# Antibody edits against a YtkA-like domain

The target is a YtkA-like domain-containing protein from Jeotgalicoccus: MKRFLTLFMTTIIAVTLAACGNSDADNQDHSMHENTDEVHPLEVELTVPSEITAGEAVEFKAHVFMDGEPLEADSMMFEVKKGDESIAMVDGEYQDNGDYTIDYTFEEAGTYEVIAHTDAMHQHTMPIEEVTVK

The starting Fv, numbered sequentially along each chain: VH: EVQLQQSGPELVKPGASVKISCKASGYDFDKKSSNWVKQSHGKNLEWIGLIRPKNGYIRYNQKFKGKATLTVDKSSRTAYMELLSLTSEDSAVYYCARNYEKQSSVMVWGAGTTVTVSS VL: DIQMTQTTSSLSASLGDRVTISCRASQDIYNRVHWYQQKPDGTVNLLIFYTSFLSSGVPSRFSGSGSGTDYSLTISNLEQEDIATYFCQQRFGRARTFGGGTKLEIK

Predicted structure:
């Protein structure tokens, strides 16, 4: 009686940290200063309204998560730019479940960028959304 | 006008607790966090923490966990800080401060509450 | 916690002078620095937020600059009402820490 069992072994490890580079755990049992088992990207989903009228208050929202789990950032700041000029920097207000918001009023019509500057777990992530104000 | 009105001076004995208040007027209390700051000896400023009235979210400076307790009463538009197990090291001026959305990038501070711990 | 150092604890200057108050962070803080003025009566005002933005109602003789670990507040054309203690605060870390303050006196 002969039975051949072919064992197929697949190992997929792809974790990239933009701030620290790609490094394996250096023996987590002995290190206490930078406690990460596996480096996961800090992710931020920036939501801004698609239609904005000057003089109307609108909500910016940033959802902060890592490996599918929402988390509270160390700092969150919304920046509004017109061209290369930064015209506002406003602290995001923590809601819950990784969500940060502000209400913002554009004074003038134009094209702007909204940037959510997020710092957590030694990473800096800053998604950008372009908005048009009428 | 946007104002933060803090409760008056407190003279307390070691080992007691004290609760001080910060009432907001002329602005939407729920949307912005209330921050608390300690000033020792008329000089050193230390951030104690913040509380967001809308959802009760709190972040403490680790140094003040167990010393300070932050609460809000939304119906009276008032933030509170309670200091526990007072010692002479707790003698300070305590400020509340808030950002205001309509005046983005403006932080308003209360006038401060003096707490004196004396034997 | 991120340490904020104001090495000059007090400063004496004349009316009309230009003064610069320095603040150094123990690590990069990516321009997340606020500057506060505390008047002798205890009143605290935000002057500058996020390194260089002037708070509403603050005179243009106040300005801020810096990057990385090194930040400064500049007061041009010094006036009597500028007698105060000036504090920097970093807002990058989880705990918001202040510098030790610089007391400005006018001769």
């Amino acid at each position: 009686m002969k039975r051949f069992l072919t064992l197929f072994m697949t190992t997929i490890i792809a974790v990239t940290l933009a701030a620290c580079g790609n490094s394996d755990a250096d023996n987590q049992d002995h290190s206490m200063h930078e406690n990460t088992d596996e480096v996961h990207p800090l992710e931020v989903e920036l939501t801004v309204p698609s239609e904005i009228t000057a003089g109307e208050a609108v909500e910016f929202k940033a959802h902060v998560f890592m490996d599918g789990e929402p988390l509270e950032a160390d700092s969150m700041m919304f920046e509004v730019k017109k061209g290369d000029e930064s015209i506002a920097m406003v602290d995001g207000e923590y809601q819950d479940n990784g969500d940060y918001t502000i209400d913002y009023t554009f004074e003038e019509a134009g094209t702007y960028e909204v940037i959510a500057h997020t710092d957590a777990m030694h990473q800096h992530t800053m998604p950008i959304e372009e908005v048009t104000v009428k | 006008e946007v104002q933060l009105q803090q409760s008056g001076p407190e003279l307390v004995k070691p080992g007691a607790s004290v609760k001080i208040s910060c009432k907001a007027s002329g602005y939407d209390f729920d949307k912005k966090s209330s921050n608390w700051v300690k000033q020792s000896h008329g000089k050193n400023l230390e951030w104690i923490g913040l509380i967001r009235p809308k959802n009760g979210y709190i972040r403490y400076n680790q140094k003040f966990k167990g010393k300070a307790t932050l609460t809000v009463d939304k119906s009276s538009r008032t933030a509170y800080m309670e200091l526990l197990s007072l010692t002479s090291e707790d003698s300070a001026v305590y400020y509340c401060a808030r950002n205001y959305e309509k005046q983005s990038s403006v932080m308003v501070w209360g006038a401060g509450t003096t707490v004196t711990v004396s034997s | 916690d991120i340490q904020m150092t104001q090495t000059t604890s007090s400063l004496s200057a004349s009316l009309g002078d230009r003064v610069t108050i320095s603040c150094r962070a123990s690590q990069d803080i990516y321009n997340r620095v606020h500057w506060y003025q505390q008047k002798p009566d205890g009143t605290v005002n935000l002057l500058i937020f996020y390194t260089s933005f002037l708070s509403s109602g603050v005179p243009s003789r106040f300005s801020g600059s810096g990057s990385g670990t090194d930040y400064s507040l500049t007061i041009s054309n010094l006036e009597q009402e500028d007698i105060a203690t000036y504090f920097c605060q970093q807002r990058f870390g989880r705990a918001r820490t202040f510098g030790g303050g610089t007391k400005l006196e006018i001769k």

All structures and outcomes here are computed, and none has been confirmed by experiment.

## Candidate 1: VL R32I, F53V and R94L

VL Arg32 and Arg94 form salt bridges with target Asp119 and Glu72, while VL Phe53 lies against target Ser86, Ile87 and Met89. Replacing all three is expected to weaken binding sharply. No reliable pose emerges, perhaps because two charge pairs and an aromatic contact go at once.

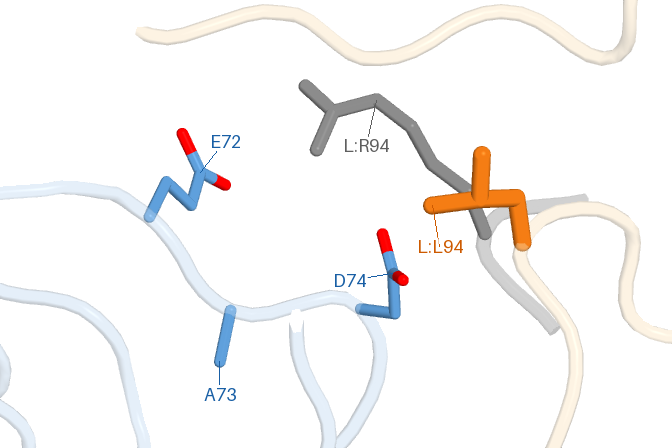
VL R94L near target Glu72, Ala73 and Asp74, with the old side chain gray, the new one orange and target residues blue. Only one of the repeated predictions is pictured each time, with dashes for its possible hydrogen bonds; the description keeps to bonds found in a majority of the models.

## Candidate 2: VH K31N and S33K

In CDR-H1, Lys31 pairs with target Asp103 and Ser33 hydrogen-bonds to target Glu93. This variant's affinity probably sinks far below that of the reference, the best design so far. Both new residues only graze the target, suggesting that a long lysine cannot stand in for serine's short-range bonding, or that the salt bridge is missed.

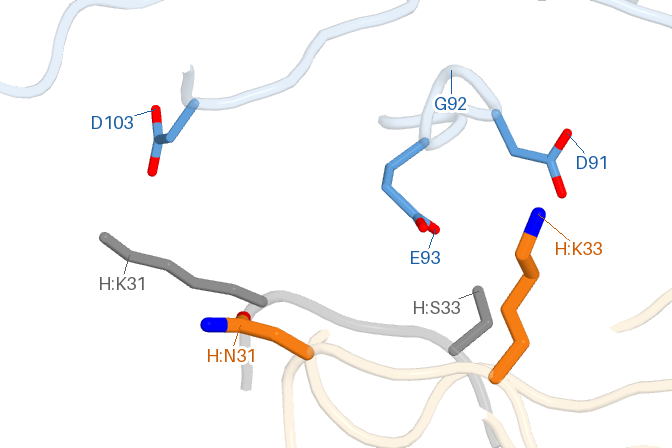
VH S33K and K31N near target Asp91, Glu93 and Asp103.

## Candidate 3: VL G93R

Gly93 in CDR-L3 just brushes target Asp74. Set against the reference, the arginine variant is predicted to underperform. It gains a salt bridge to Asp74, but VH Arg59 loses its hydrogen bonds to the target backbone there. The two arginines may compete for one spot.

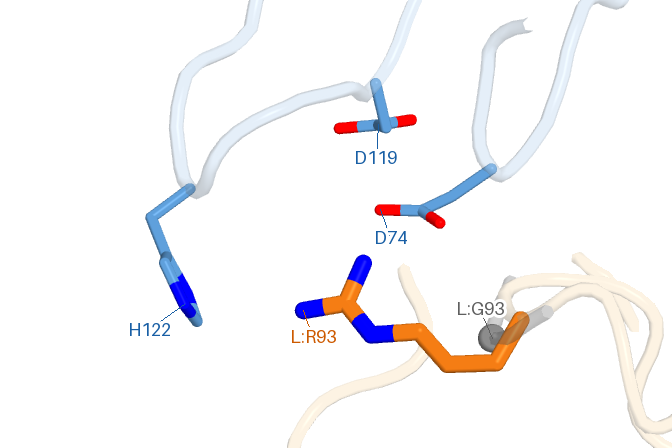
VL G93R near target Asp74, Asp119 and His122.

## Candidate 4: VH Y57R and VL Y50R

VH Tyr57 contacts target Glu72 and Tyr94, while VL Tyr50 covers target Met77 and Met89 and hydrogen-bonds to Asp91. For modelled binding, the pair is detrimental. VH Arg57 reaches target Asp96, but existing salt bridges to Glu72 and Glu93 disappear. Flexible, charged side chains may suit these surfaces less well than rings.

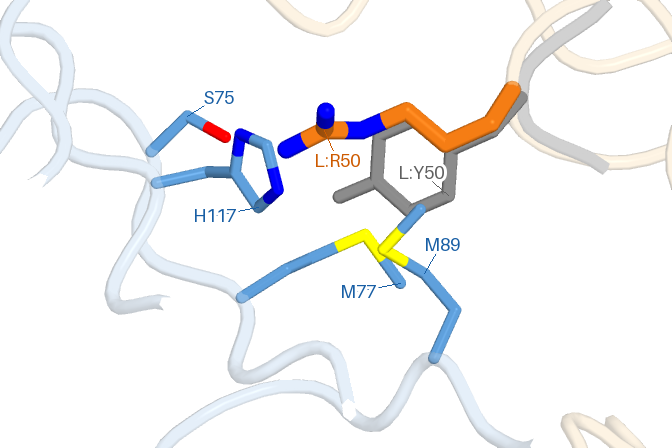
VL Y50R near target Met77, Met89 and His117, with the old binder laid onto the new pose.

## Candidate 5: VL R32P and F92Y

VL Arg32 and Phe92 both meet target Asp119, and the Phe92 backbone bonds to target Ser75. These edits are expected to weaken binding greatly. The complex has no dependable pose. Proline removes the charge and constrains the loop, a plausible cause, though the tyrosine could contribute.

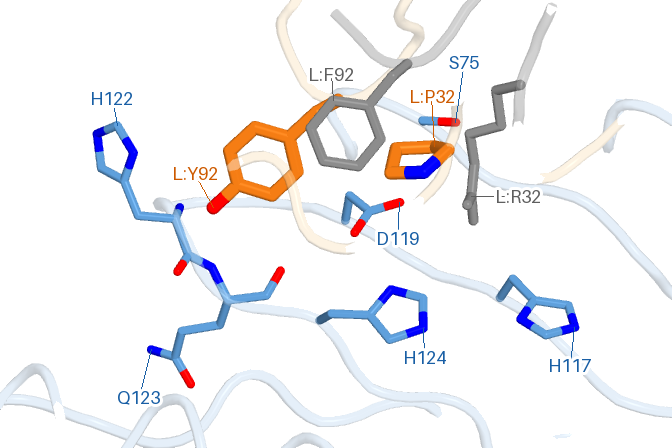
VL F92Y and R32P near target Ser75, Asp119 and His122.

## Candidate 6: VH N55T

Asn55 in CDR-H2 hydrogen-bonds to the backbone of target Gln95. With threonine, affinity probably stays level with the reference. It rests against Gln95 instead, apparently an even trade, and the edit is not kept.

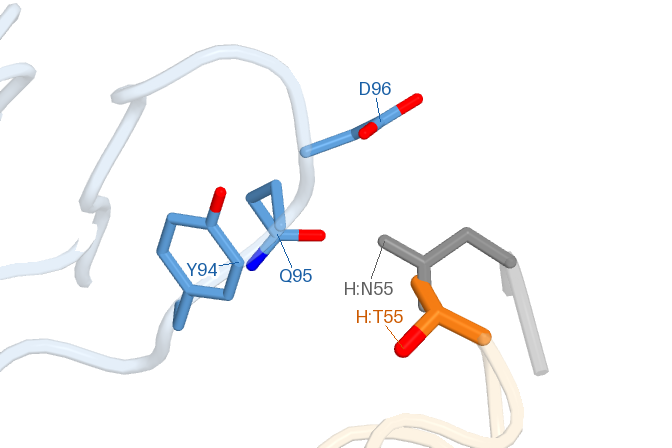
VH N55T near target Tyr94, Gln95 and Asp96.

## Candidate 7: VH R59M and E101Y

VH Arg59 pairs with target Glu72 and bonds to the backbone of Ala73 and Asp74, whereas VH Glu101 has no lasting contact. In the prediction, this candidate falls far short of the reference. No trustworthy pose results. Methionine cannot supply arginine's hydrogen bonds, though the added tyrosine bulk may also matter.

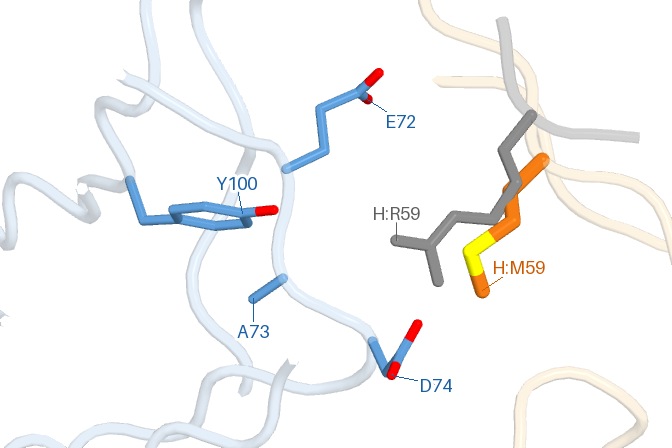
VH R59M near target Glu72, Ala73 and Asp74.

## Candidate 8: VH R52I, K54R and Y57H

In CDR-H2, Arg52 bonds to target Glu93, Tyr94 and Gln95, Lys54 grazes Gln95, and Tyr57 contacts Glu72 and Tyr94. For predicted binding, the set is beneficial, and it becomes the reference. VH Ile52 packs against Tyr94, Arg54 hydrogen-bonds to Gln95, and His57 preserves the old ring's contacts. Together these may outweigh the lost salt bridge to Glu93.

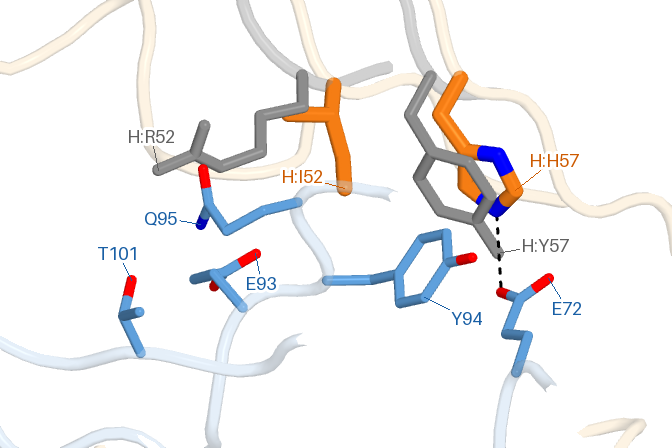
VH Y57H and R52I near target Glu72, Glu93, Tyr94 and Gln95.

## Candidate 9: VH K102A

Lys102 in CDR-H3 makes only glancing contact with target Asp103. K102A is expected to improve binding and is carried forward. Alanine nestles against target Val90 and Tyr104, VH Tyr100 gains a bond to the target's Met89 backbone, and VH Lys32 pairs with Glu93. A small nonpolar residue seems to let the loop settle onto this hydrophobic patch.

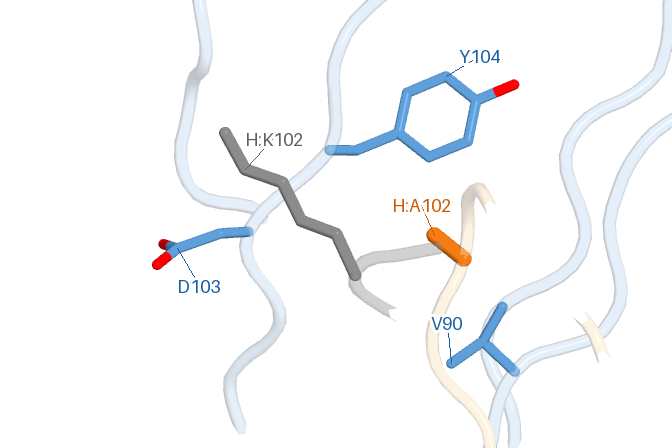
VH K102A near target Val90, Asp103 and Tyr104, with the old binder laid onto the new pose.

## Candidate 10: VH I52N and Y100T

VH Ile52 lies against target Tyr94, while VH Tyr100 covers target Met89 and Val90 and bonds to the Met89 backbone. This variant's affinity probably rises above the reference, which it replaces. VH Asn52 bonds to the Tyr94 backbone, Thr100 hydrogen-bonds to both backbone and side chain of target Asp91, and neighboring Asn99 reaches Glu93. Close bonding along the target's strands appears to outweigh lost salt bridges to Glu72 and Glu93.

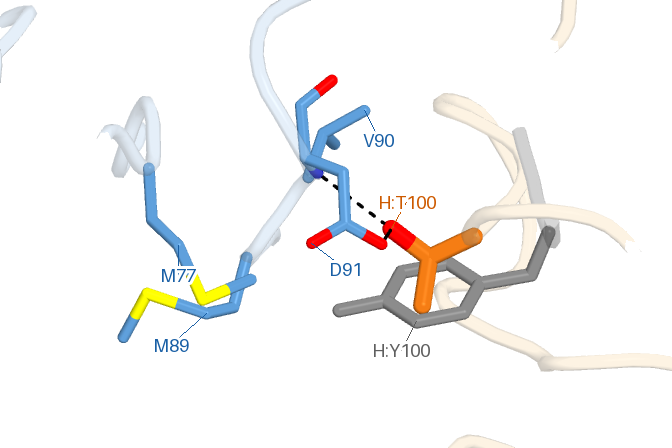
VH Y100T near target Met89, Val90 and Asp91.

## Candidate 11: VH N55Y, VH A102L and VL F49L

VH Asn55 bonds to the target backbone at Tyr94 and Gln95, VH Ala102 meets Val90 and Tyr104, and framework VL Phe49 covers Met77 and Met89. The trio is predicted to underperform the reference badly. VH Tyr55 trades hydrogen bonds for packing, neither leucine engages well, and VH Thr100 loses a bond to target Asp91. Added bulk may push the VH loops away.

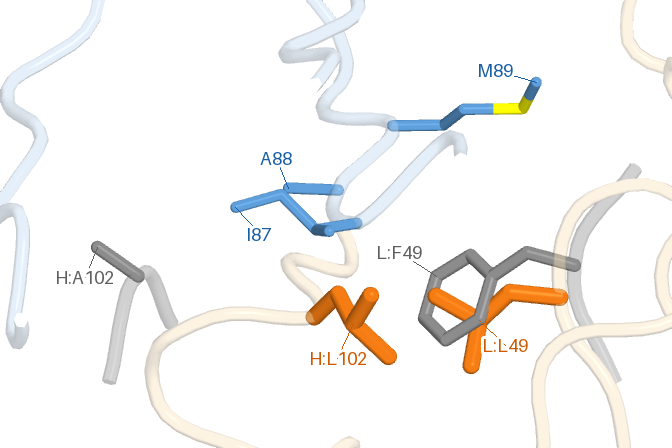
VH A102L and VL F49L near target Ile87, Ala88 and Met89, with the old binder laid onto the new pose.

## Candidate 12: VH R54K, VH S105D and VL R32Y

VH Arg54 now only skims target Gln95, VH Ser105 bonds to the target's Met89 backbone, and VL Arg32 pairs with Asp119. For computed binding, these edits are strongly detrimental. VH Lys54 changes little, Asp105 loses contact, and VL Tyr32 turns to target His117 and His124. Removing a positive charge and adding a negative one probably suits this acidic surface poorly.

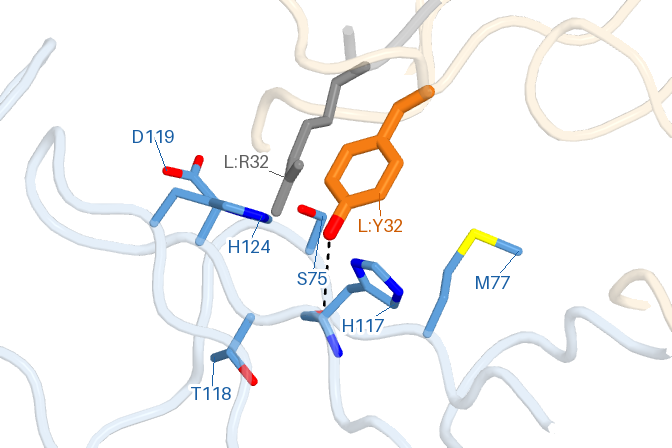
VL R32Y near target Ser75, His117, Asp119 and His124.

## Candidate 13: VH N52L, R59K and N99H

VH Asn52 bonds to the target backbone at Tyr94, Arg59 does so at Ala73 and Asp74, and Asn99 contacts Asp91 and Glu93. The edits are expected to weaken binding. VH Leu52 merely packs, Lys59 keeps only the Asp74 bond, His99 disengages, and Thr100 loses bonds to target Asp91. The thinner polar network is the likely cost.

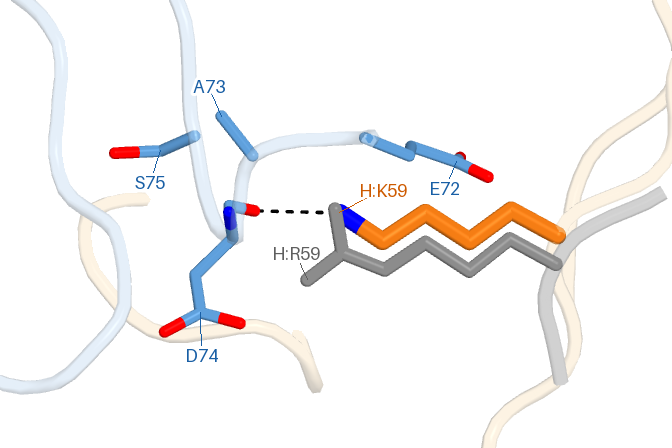
VH R59K near target Glu72, Ala73 and Asp74.

## Candidate 14: VH T100V and VL Y30F

VH Thr100 hydrogen-bonds to target Asp91, and VL Tyr30 leans on target His124. This variant's affinity probably drops below the reference. Each edit removes a hydroxyl: valine only grazes target Val90, and phenylalanine loses contact. Since valine is close to threonine in shape, shape alone seems insufficient, though either edit could be responsible.

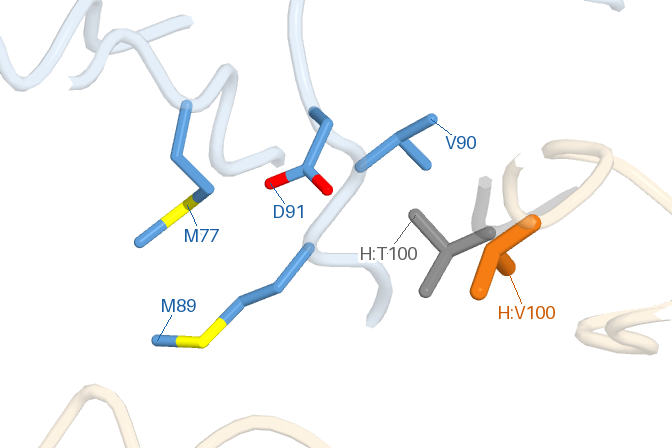
VH T100V near target Met89, Val90 and Asp91.

## Candidate 15: VH A102R and VL Y30D

VH Ala102 sits against target Val90 and Tyr104, and VL Tyr30 against target His124. The pair is predicted to trail the reference by a wide margin. Arginine finds a salt bridge with target Glu107 but leaves Val90, aspartate makes no stable contact, and other VL packing loosens. The new charge pair apparently cannot repay those losses.

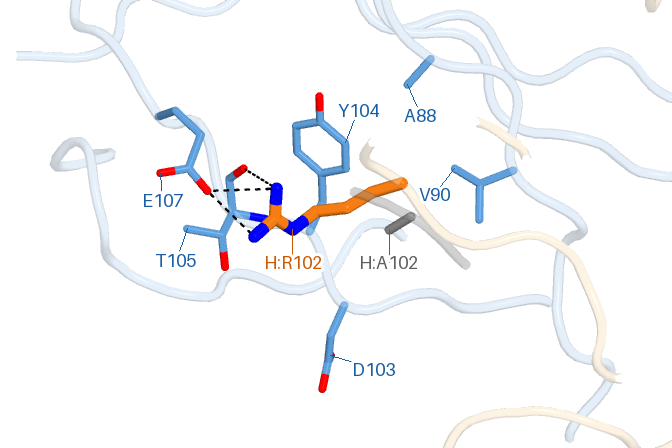
VH A102R near target Val90, Tyr104 and Glu107.

## Candidate 16: VH A102G and VL R94T

VH Ala102 contacts target Val90 and Tyr104, while VL Arg94 now pairs with target Asp74. For modelled binding, these edits are neutral, so the reference stands. Glycine makes only faint contact, and threonine stays against Asp74 without a salt bridge. The contacts don't explain why these losses cost so little.

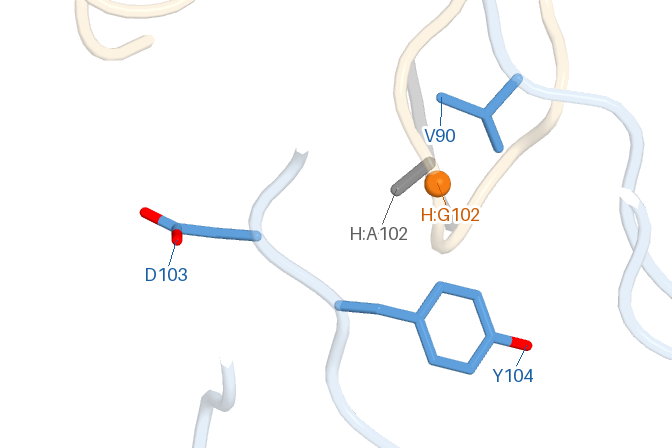
VH A102G near target Val90, Asp103 and Tyr104.

## Candidate 17: VH T100N

VH Thr100 holds target Asp91 through backbone and side-chain hydrogen bonds. T100N is expected to weaken binding. Asparagine bonds to the target's Met89 backbone instead, while VH Ser105 loses its own bond there. Polarity alone seems insufficient without threonine's geometry.

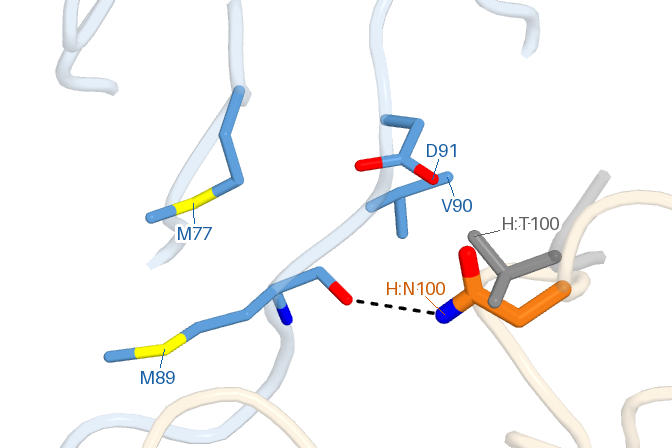
VH T100N near target Met89, Val90 and Asp91.

## What the target wants

The best design is candidate 10, predicted to bind far better than the start, with a confidently modelled interface. It carries VH R52N, K54R, Y57H, Y100T and K102A.

Its sequence: VH: EVQLQQSGPELVKPGASVKISCKASGYDFDKKSSNWVKQSHGKNLEWIGLINPRNGHIRYNQKFKGKATLTVDKSSRTAYMELLSLTSEDSAVYYCARNTEAQSSVMVWGAGTTVTVSS VL: DIQMTQTTSSLSASLGDRVTISCRASQDIYNRVHWYQQKPDGTVNLLIFYTSFLSSGVPSRFSGSGSGTDYSLTISNLEQEDIATYFCQQRFGRARTFGGGTKLEIK

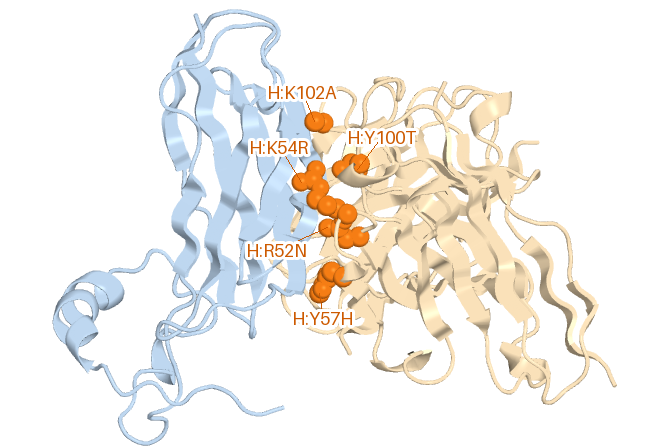
The whole final complex, target pale blue and binder pale orange, with side chains that differ from the start as orange spheres.

The predictions favor compact hydrogen-bonding residues along target Met89 to Gln95: VH Thr100 at Asp91, supported by VH Ser33, Asn52, Asn55, Asn99 and Ser105. They also favor a small residue at VH 102, facing target Val90 and Tyr104. Single edits back Thr100 and Ala102, while most other preferences are inferred from combinations.

Rings appear to suit VL 49, 50 and 53 around target Met89, VL 30 at His124, and VH 57 at Glu72 and Tyr94. Established positive residues look worth keeping: VL Arg32 at target Asp119, VH Arg59 at the Ala73 and Asp74 backbone, VH Lys31 at Asp103, and the unvaried VL Arg91 at Asp91. VL Arg94 seems more negotiable.

The predictions disfavor bulk at VH 102, new acidic residues at the interface, and extra arginines that win a salt bridge at the expense of existing hydrogen bonds or packing.